Q: The target is a SnoaL-like domain-containing protein from Mycobacteriales, possibly a single domain of it.

Target sequence: MLDGGMETLTEKYIDAVNNADLAGLIALFEPTATLSQKGRLYEGTDQIADFYRELWLPGPSAHEVERQFVDGNAVIVQFKAVSPTGEIRHAVDVFIVKGNLFESLEIYYR

Starting antibody Fv, with heavy (HC) and light (LC) chains each numbered sequentially: VH: EVQLVESGGGLVKPGGSLKLSCAASGFTFSDYVMSWVRQTPEKRLEWVAMILGSSGSTYYPDSVKGRFTISRDNAKNTLYLQMSSLRSEDTAMYYCARSEIGVGFDYWGQGTLVTVSS VL: DIQMTQSPASQSASLGESVTITCLASQTVNKFLAWYQQKPGKSPQLLIYAADKLADGVPSRFSGSGSGTKFSFKISSLQAEDFVSYYCQQYRSLPWTFGGGTKLEIK

Co-folded model of the target and the binder:
């Protein structure tokens, strides 16, 4: 994947999470992709979808990208998220890209 | 087919209490966010309570916080609204509503009327 | 709280015409905006979600547009059954809030 393609992929991810577009979000992941957060591992797109269904209750957070870094097939996105109840969180997403899809995502909160 | 059927409405005096029920069918009840939404005589719609399916977390606007309690019994596919310290401004048609993430209220019941007057 | 200002409060139109209803949000709601139809004596029914997506079974003469703070809802080629009430609603931030409604009347 070209570097511009990885930036497009993460832009699609941010748009999907900001709009609770589960189908569009899942289409960005390899079928066998993994997601990890707080020591928990989600394997495959069915489990990743379940993670986002729960995460988005009662509604999704609005994500504002602060910085983005690309190193090889890794994309690191630093962002601020505002929840539906007004809670503000800062996080870093570490994506590993394979081909034109995400192979893994690891989510870190500050 | 998705069905939501409310019951328990009626006439009550100010300061009184009333418990509403909503029987749900046609979907996996425990997977969905459920809410109560009311419509005043002036036709204004107000969300008044929400309960999440998995965590059971509850949310209320300030207008009813401390007076209304939403609950659910997932084994009976039933949503409840316990109302107390009722006021005349609580007079409304009360609807049971289902939420899907990213969609808002995709199914509503027929409503049950609550009248608070002396 | 996010205030939804819906206009007009009422609108007259003839069969076959088109009408547009507007909702303004006091803060951004992204695309988390729904439109409901309510017939007299009935509960609201979802028509549009995510600002511009038709709910299942809704005729294509209904459409929605907008994002952020300004939203439009349009009915093309008005049918007799369309002369009822319509509400917008934001579901971005709790408390979820509704517009004041628009009653559509036949000329």

A: Every structure and every effect on binding here is a computational prediction, not a measurement.

Q: Is LC F32H predicted to strengthen or weaken binding?

A: It is predicted to weaken it. Neither phenylalanine nor the more polar histidine at this CDR-L1 position yields a reliable binding pose, so contacts cannot explain the difference. The starting design remains the reference.

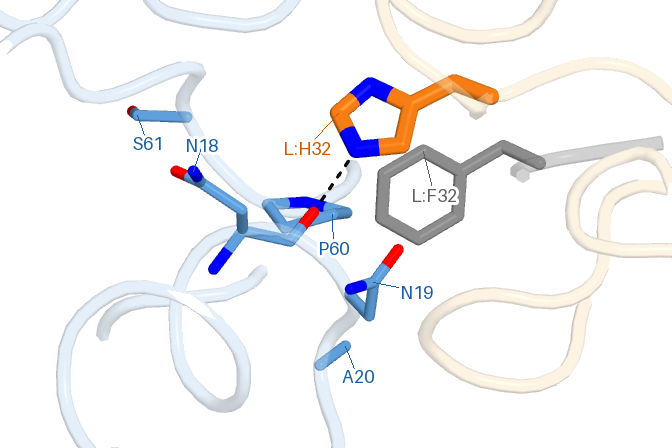
LC F32H near target Asn19, Ala20 and Pro60, with the old side chain gray, the new one orange and target residues blue. Dashes in these pictures mark polar contacts in a single prediction; the description keeps to bonds found in a majority of the models.

Q: What happens to affinity with HC G53P/LC V29T?

A: Predicted affinity rises sharply, and this candidate becomes the reference. A definite pose emerges, with HC Pro53 in CDR-H2 resting against Leu57 on a target helix. LC Thr29 makes no consistent contact. Proline may help by stiffening the loop and adding nonpolar surface, though the two substitutions are not separated.

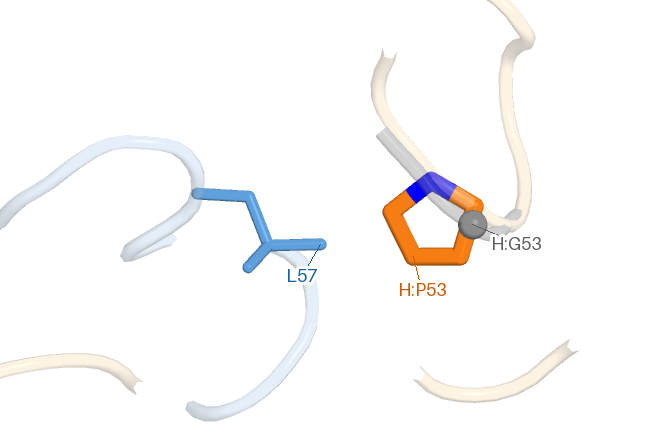
HC G53P beside target Leu57.

Q: Is HC V33A/I101V an upgrade or a downgrade?

A: A predicted upgrade, and both substitutions carry forward. In CDR-H1, HC Ala33 nestles against target Leu57, which valine only grazed. In CDR-H3, HC Val101 keeps isoleucine's contacts with target Arg53, Trp56 and Leu57. HC Leu52 and Pro53 now reach target Glu54, and the HC Asp31 backbone hydrogen-bonds to target Arg53. The smaller side chains may together let the helix sit closer.

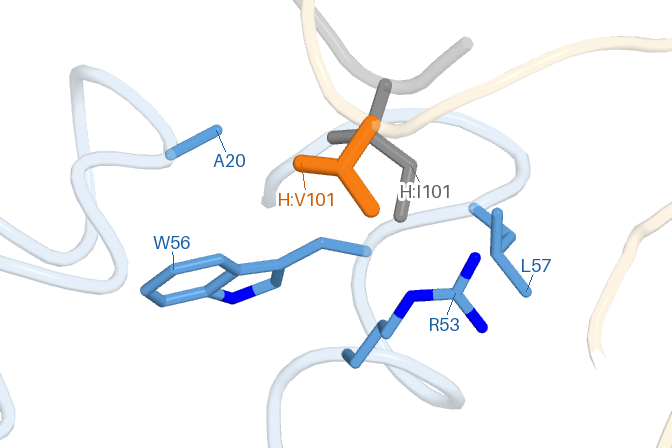
HC I101V among target Arg53, Trp56 and Leu57.

Q: Does HC V101A/LC S93L strengthen or weaken binding?

A: It weakens predicted binding greatly. HC Ala101 still meets target Trp56 and Leu57 but no longer Arg53. The HC Asp31 hydrogen bond disappears, as does packing by HC Leu52 and Ser54 on target Glu54. LC Leu93 does lean on target Pro84, which serine hardly reached. Alanine may be too small to support the helix, but the leucine could share the blame.

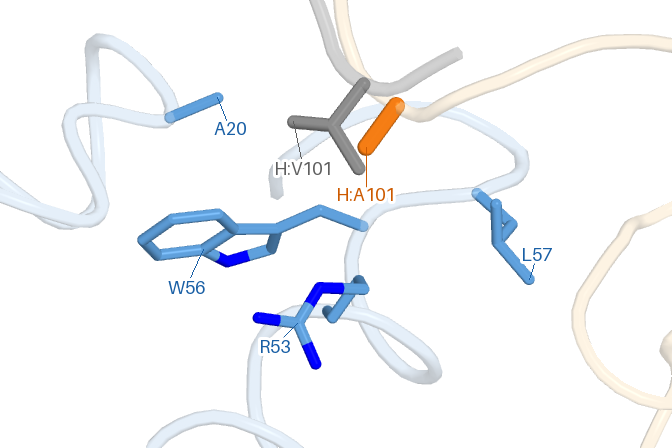
HC V101A with target Arg53, Trp56 and Leu57.

Q: How does affinity respond to HC D31S/LC S93P?

A: Predicted affinity falls. HC Ser31 retains the backbone hydrogen bond to target Arg53, while LC position 93 goes from brushing target Pro84 to brushing Leu57, Pro58 and Gly59. The pose shifts: HC Met50 and Leu52 leave target Pro58 for Leu57 and Arg53 respectively, HC Pro53 reaches target Asp50, and HC Ala33 loses target Leu57. The new packing seems a poor trade.

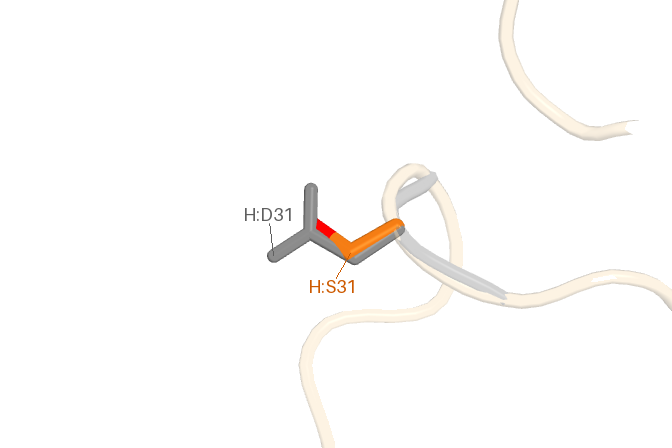
HC D31S, with the old binder laid onto the new pose and no target residue close enough to draw.

Q: Would LC Y91K/L94G be an upgrade or a downgrade?

A: A large predicted downgrade, leaving no trustworthy pose. In CDR-L3, LC Tyr91 only skims target Pro58 and Gly59, but LC Leu94 lies against target Pro58 and Thr85 and shares a backbone-to-backbone hydrogen bond with Pro84. Glycine removes that nonpolar side chain and may loosen the loop, while lysine puts charge near an uncharged patch. Either could be responsible.

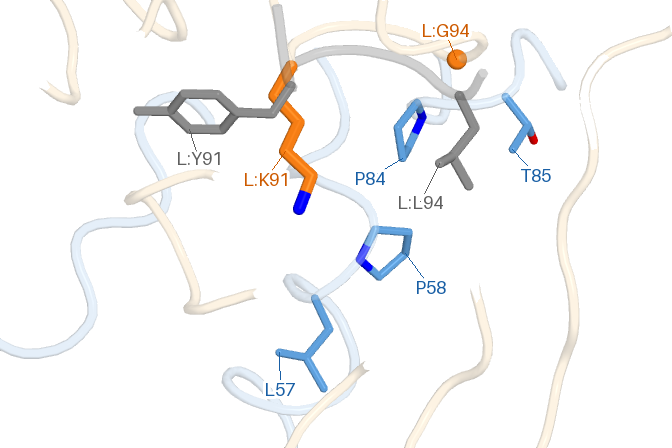
LC Y91K/L94G with target Pro58, Pro84 and Thr85.

Q: Is HC E100P/LC Y91L expected to strengthen or weaken binding?

A: It is expected to weaken it substantially. HC Glu100 forms a salt bridge with target Arg53, whereas proline just grazes Leu57. LC Leu91 loses tyrosine's light contacts. The HC Asp31 hydrogen bond also goes, along with packing by HC Pro53 and Ser54 on target Glu54, suggesting a disturbance wider than one missing charge.

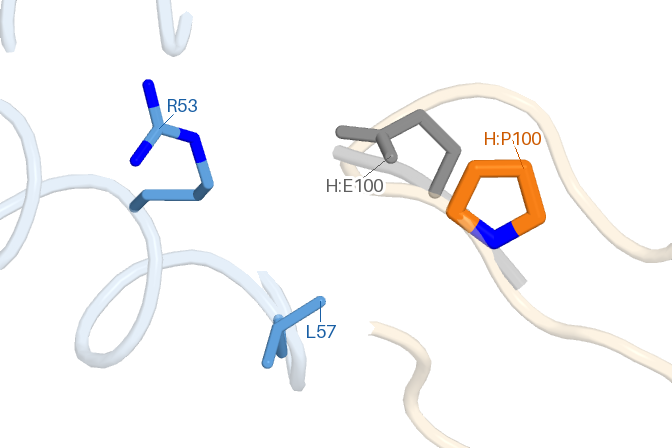
HC E100P near target Arg53 and Leu57.

Q: What does HC E100Q/LC R92N do to affinity?

A: Predicted affinity holds about steady, and the reference stays. HC Gln100 gives up the salt bridge, and the HC Asp31 hydrogen bond is lost. LC Asn92 trades arginine's hydrogen bond to the target Pro60 backbone for faint contacts nearby. These bonds appear dispensable, so the previous candidate may have suffered more from proline's backbone constraint or the loss of LC Tyr91.

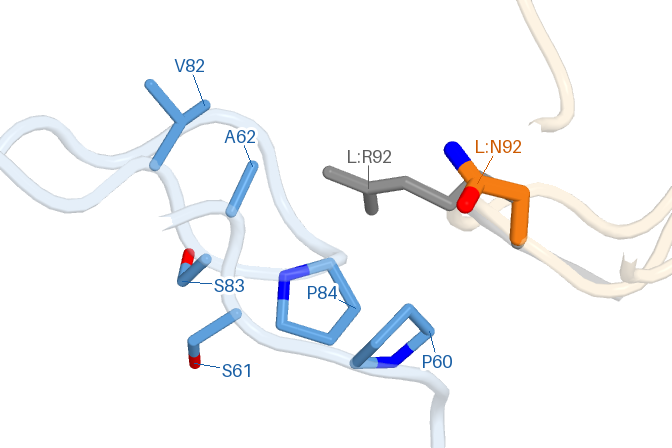
LC R92N near target Pro60, Ser61 and Pro84.

Q: Is LC R92L/L94K an upgrade or a downgrade?

A: A steep downgrade in the prediction, with no dependable pose. Leucine cannot make the side-chain hydrogen bond of LC Arg92, and lysine puts a charge where LC Leu94 met target Pro58 and Thr85. Since position 92 has already tolerated a replacement, losing Leu94 is the likelier cause.

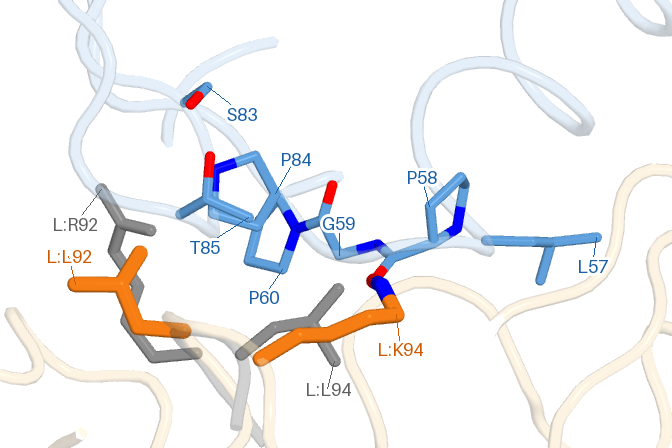
LC R92L/L94K with target Pro58, Pro60, Pro84 and Thr85.

Q: Does HC P53Y/S55K strengthen or weaken binding?

A: Predicted binding is far weaker, and the pose becomes uncertain. In the reference, HC Pro53 fits against target Glu54 and Leu57, and HC Ser55 hydrogen-bonds to Glu54 through both backbone and side chain. Lysine could in principle pair with that glutamate, but two large residues may not fit this close-lying loop.

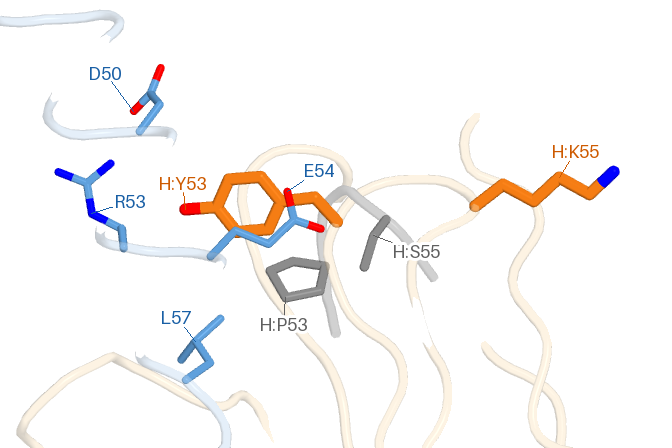
HC P53Y/S55K near target Arg53, Glu54 and Leu57.

Q: What happens to affinity when HC Y32E is introduced?

A: Predicted affinity rises, making this the new reference. HC Tyr32 had only a glancing contact with target Arg53, while glutamate forms a salt bridge with it. The substitution comes alone, so the gain is its own, most plausibly from placing negative charge beside the arginine.

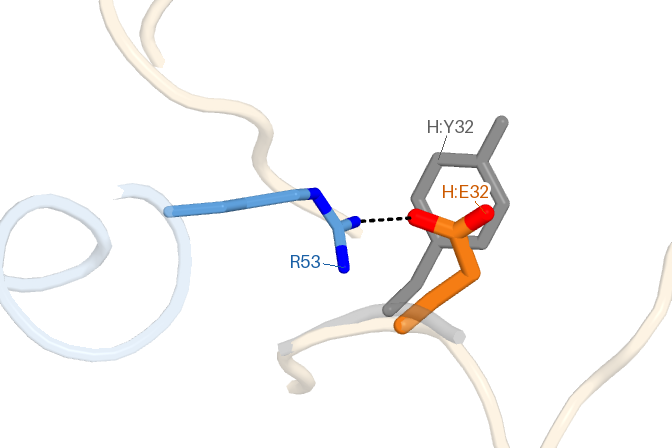
HC Y32E beside target Arg53.

Q: Is HC D31V/P53N an upgrade or a downgrade?

A: A major predicted downgrade. HC Val31 preserves the backbone hydrogen bond to target Arg53, but HC Asn53 abandons proline's packing on target Glu54 and Leu57, merely brushing Asp50 and Arg53. HC Ala33 loses target Leu57, and HC Met50 and Leu52 lose target Pro58, although LC Arg92 gains target Pro84. Proline may have been holding the surrounding nonpolar contacts in place.

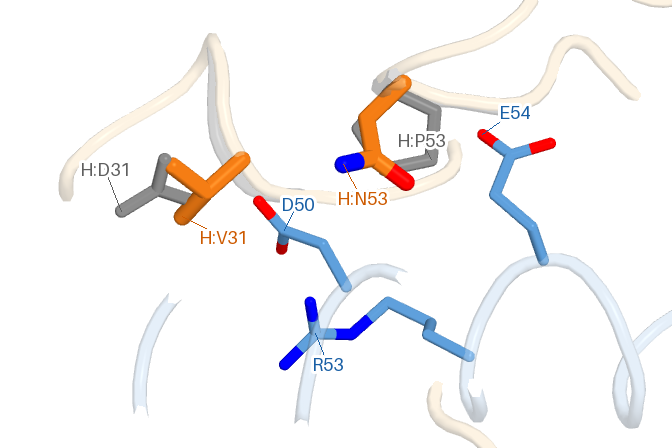
HC D31V/P53N near target Asp50, Arg53 and Glu54, with the old binder laid onto the new pose.

Q: Is HC S99G/LC R92L predicted to strengthen or weaken binding?

A: Neither; predicted binding is about the same, so the reference stands. HC Gly99 drops serine's marginal contact with target Leu57. LC Leu92 loses arginine's hydrogen bond but still rests on target Pro60, and HC Val101 picks up target Ala20. Leucine seems acceptable at LC position 92, which further implicates LC L94K in the earlier decline.

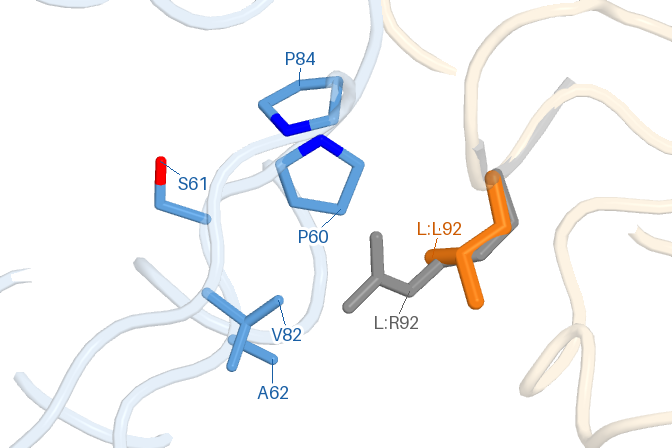
LC R92L near target Pro60, Ser61 and Pro84.

Q: How does HC M50W/L52W affect affinity?

A: Predicted affinity drops steeply, and no convincing pose remains. HC Met50 and Leu52 both press against target Pro58, with Leu52 also meeting Glu54. Tryptophan often stacks well on proline, but two such bulky rings probably overfill this space.

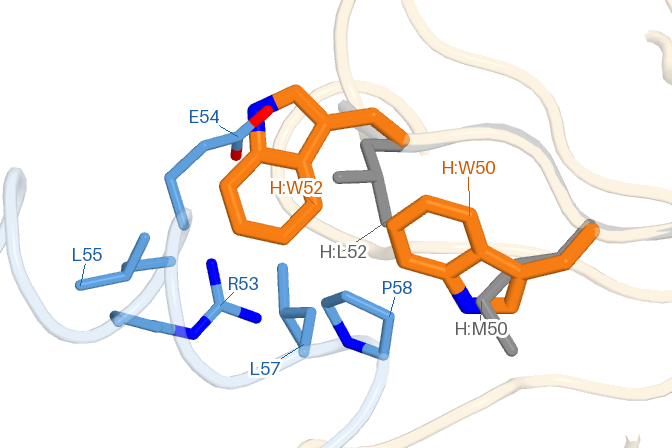
HC M50W/L52W near target Glu54, Leu57 and Pro58, with the variant laid onto the earlier design's pose.

Q: Is HC P53G/LC R92K an upgrade or a downgrade?

A: A large predicted downgrade, without a reliable pose. Glycine removes the HC Pro53 ring from target Glu54 and Leu57, while lysine replaces the LC arginine that contacts target Pro60. Lysine is a conservative change at a forgiving position, so the return to flexible glycine is the stronger suspect.

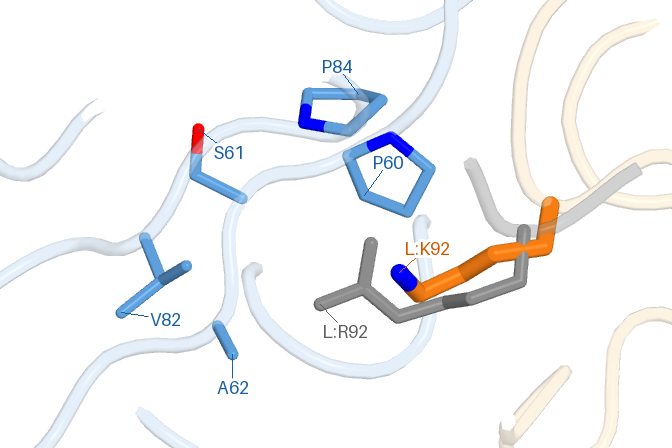
LC R92K near target Pro60, Ser61 and Pro84.

Q: Does HC P53L/LC F32W strengthen or weaken binding?

A: It weakens predicted binding markedly. Both new residues keep their predecessors' partners: HC Leu53 meets target Glu54 and Leu57, and LC Trp32 meets target Asn19, Ala20 and Pro60. However, HC Ser54 stops packing on target Glu54, HC Tyr59 loses target Thr85, and LC Asn30 loses its hydrogen bond to target Asn19. The added bulk may push these neighbours away.

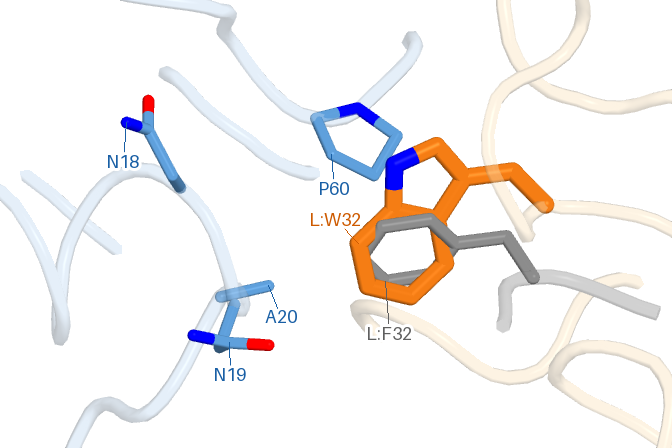
LC F32W with target Asn19, Ala20 and Pro60.

Q: Which design is best overall?

A: The reference carrying HC Y32E/V33A/G53P/I101V and LC V29T. It has a confidently modelled interface and far better predicted binding than the start.

Its sequences are: VH: EVQLVESGGGLVKPGGSLKLSCAASGFTFSDEAMSWVRQTPEKRLEWVAMILPSSGSTYYPDSVKGRFTISRDNAKNTLYLQMSSLRSEDTAMYYCARSEVGVGFDYWGQGTLVTVSS VL: DIQMTQSPASQSASLGESVTITCLASQTTNKFLAWYQQKPGKSPQLLIYAADKLADGVPSRFSGSGSGTKFSFKISSLQAEDFVSYYCQQYRSLPWTFGGGTKLEIK

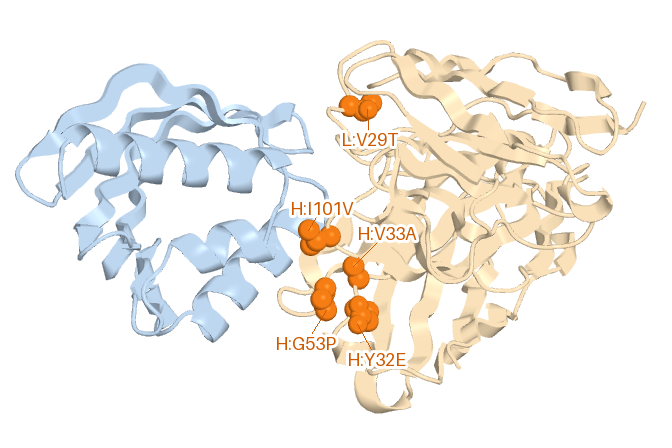
The whole final complex, with the target pale blue, the binder pale orange and side chains that differ from the start as orange spheres.

Q: What does this target want from a binder?

A: The predictions favor a snug, largely nonpolar fit around target Leu57 and Pro58, supplied by HC Ala33, Met50, Leu52, Pro53 and Val101. Every candidate replacing HC Pro53 fares much worse, although each carries a second substitution. Target Arg53 favors an acidic partner at HC position 32, while the charge at HC position 100 looks less important. Target Glu54 takes hydrogen bonds from the small HC Ser54 and Ser55.

On the light chain, the predictions favor Leu94 against target Pro58 and Thr85, with LC Trp96 also holding Pro58, and LC Asn30 and Phe32 covering the area around target Asn19. LC position 92 accepts varied chemistry. Judging from paired substitutions, the changes to avoid are bulky residues in CDR-H2, glycine or lysine at LC position 94, replacing LC Tyr91, proline at HC position 100, and shrinking HC Val101 to alanine.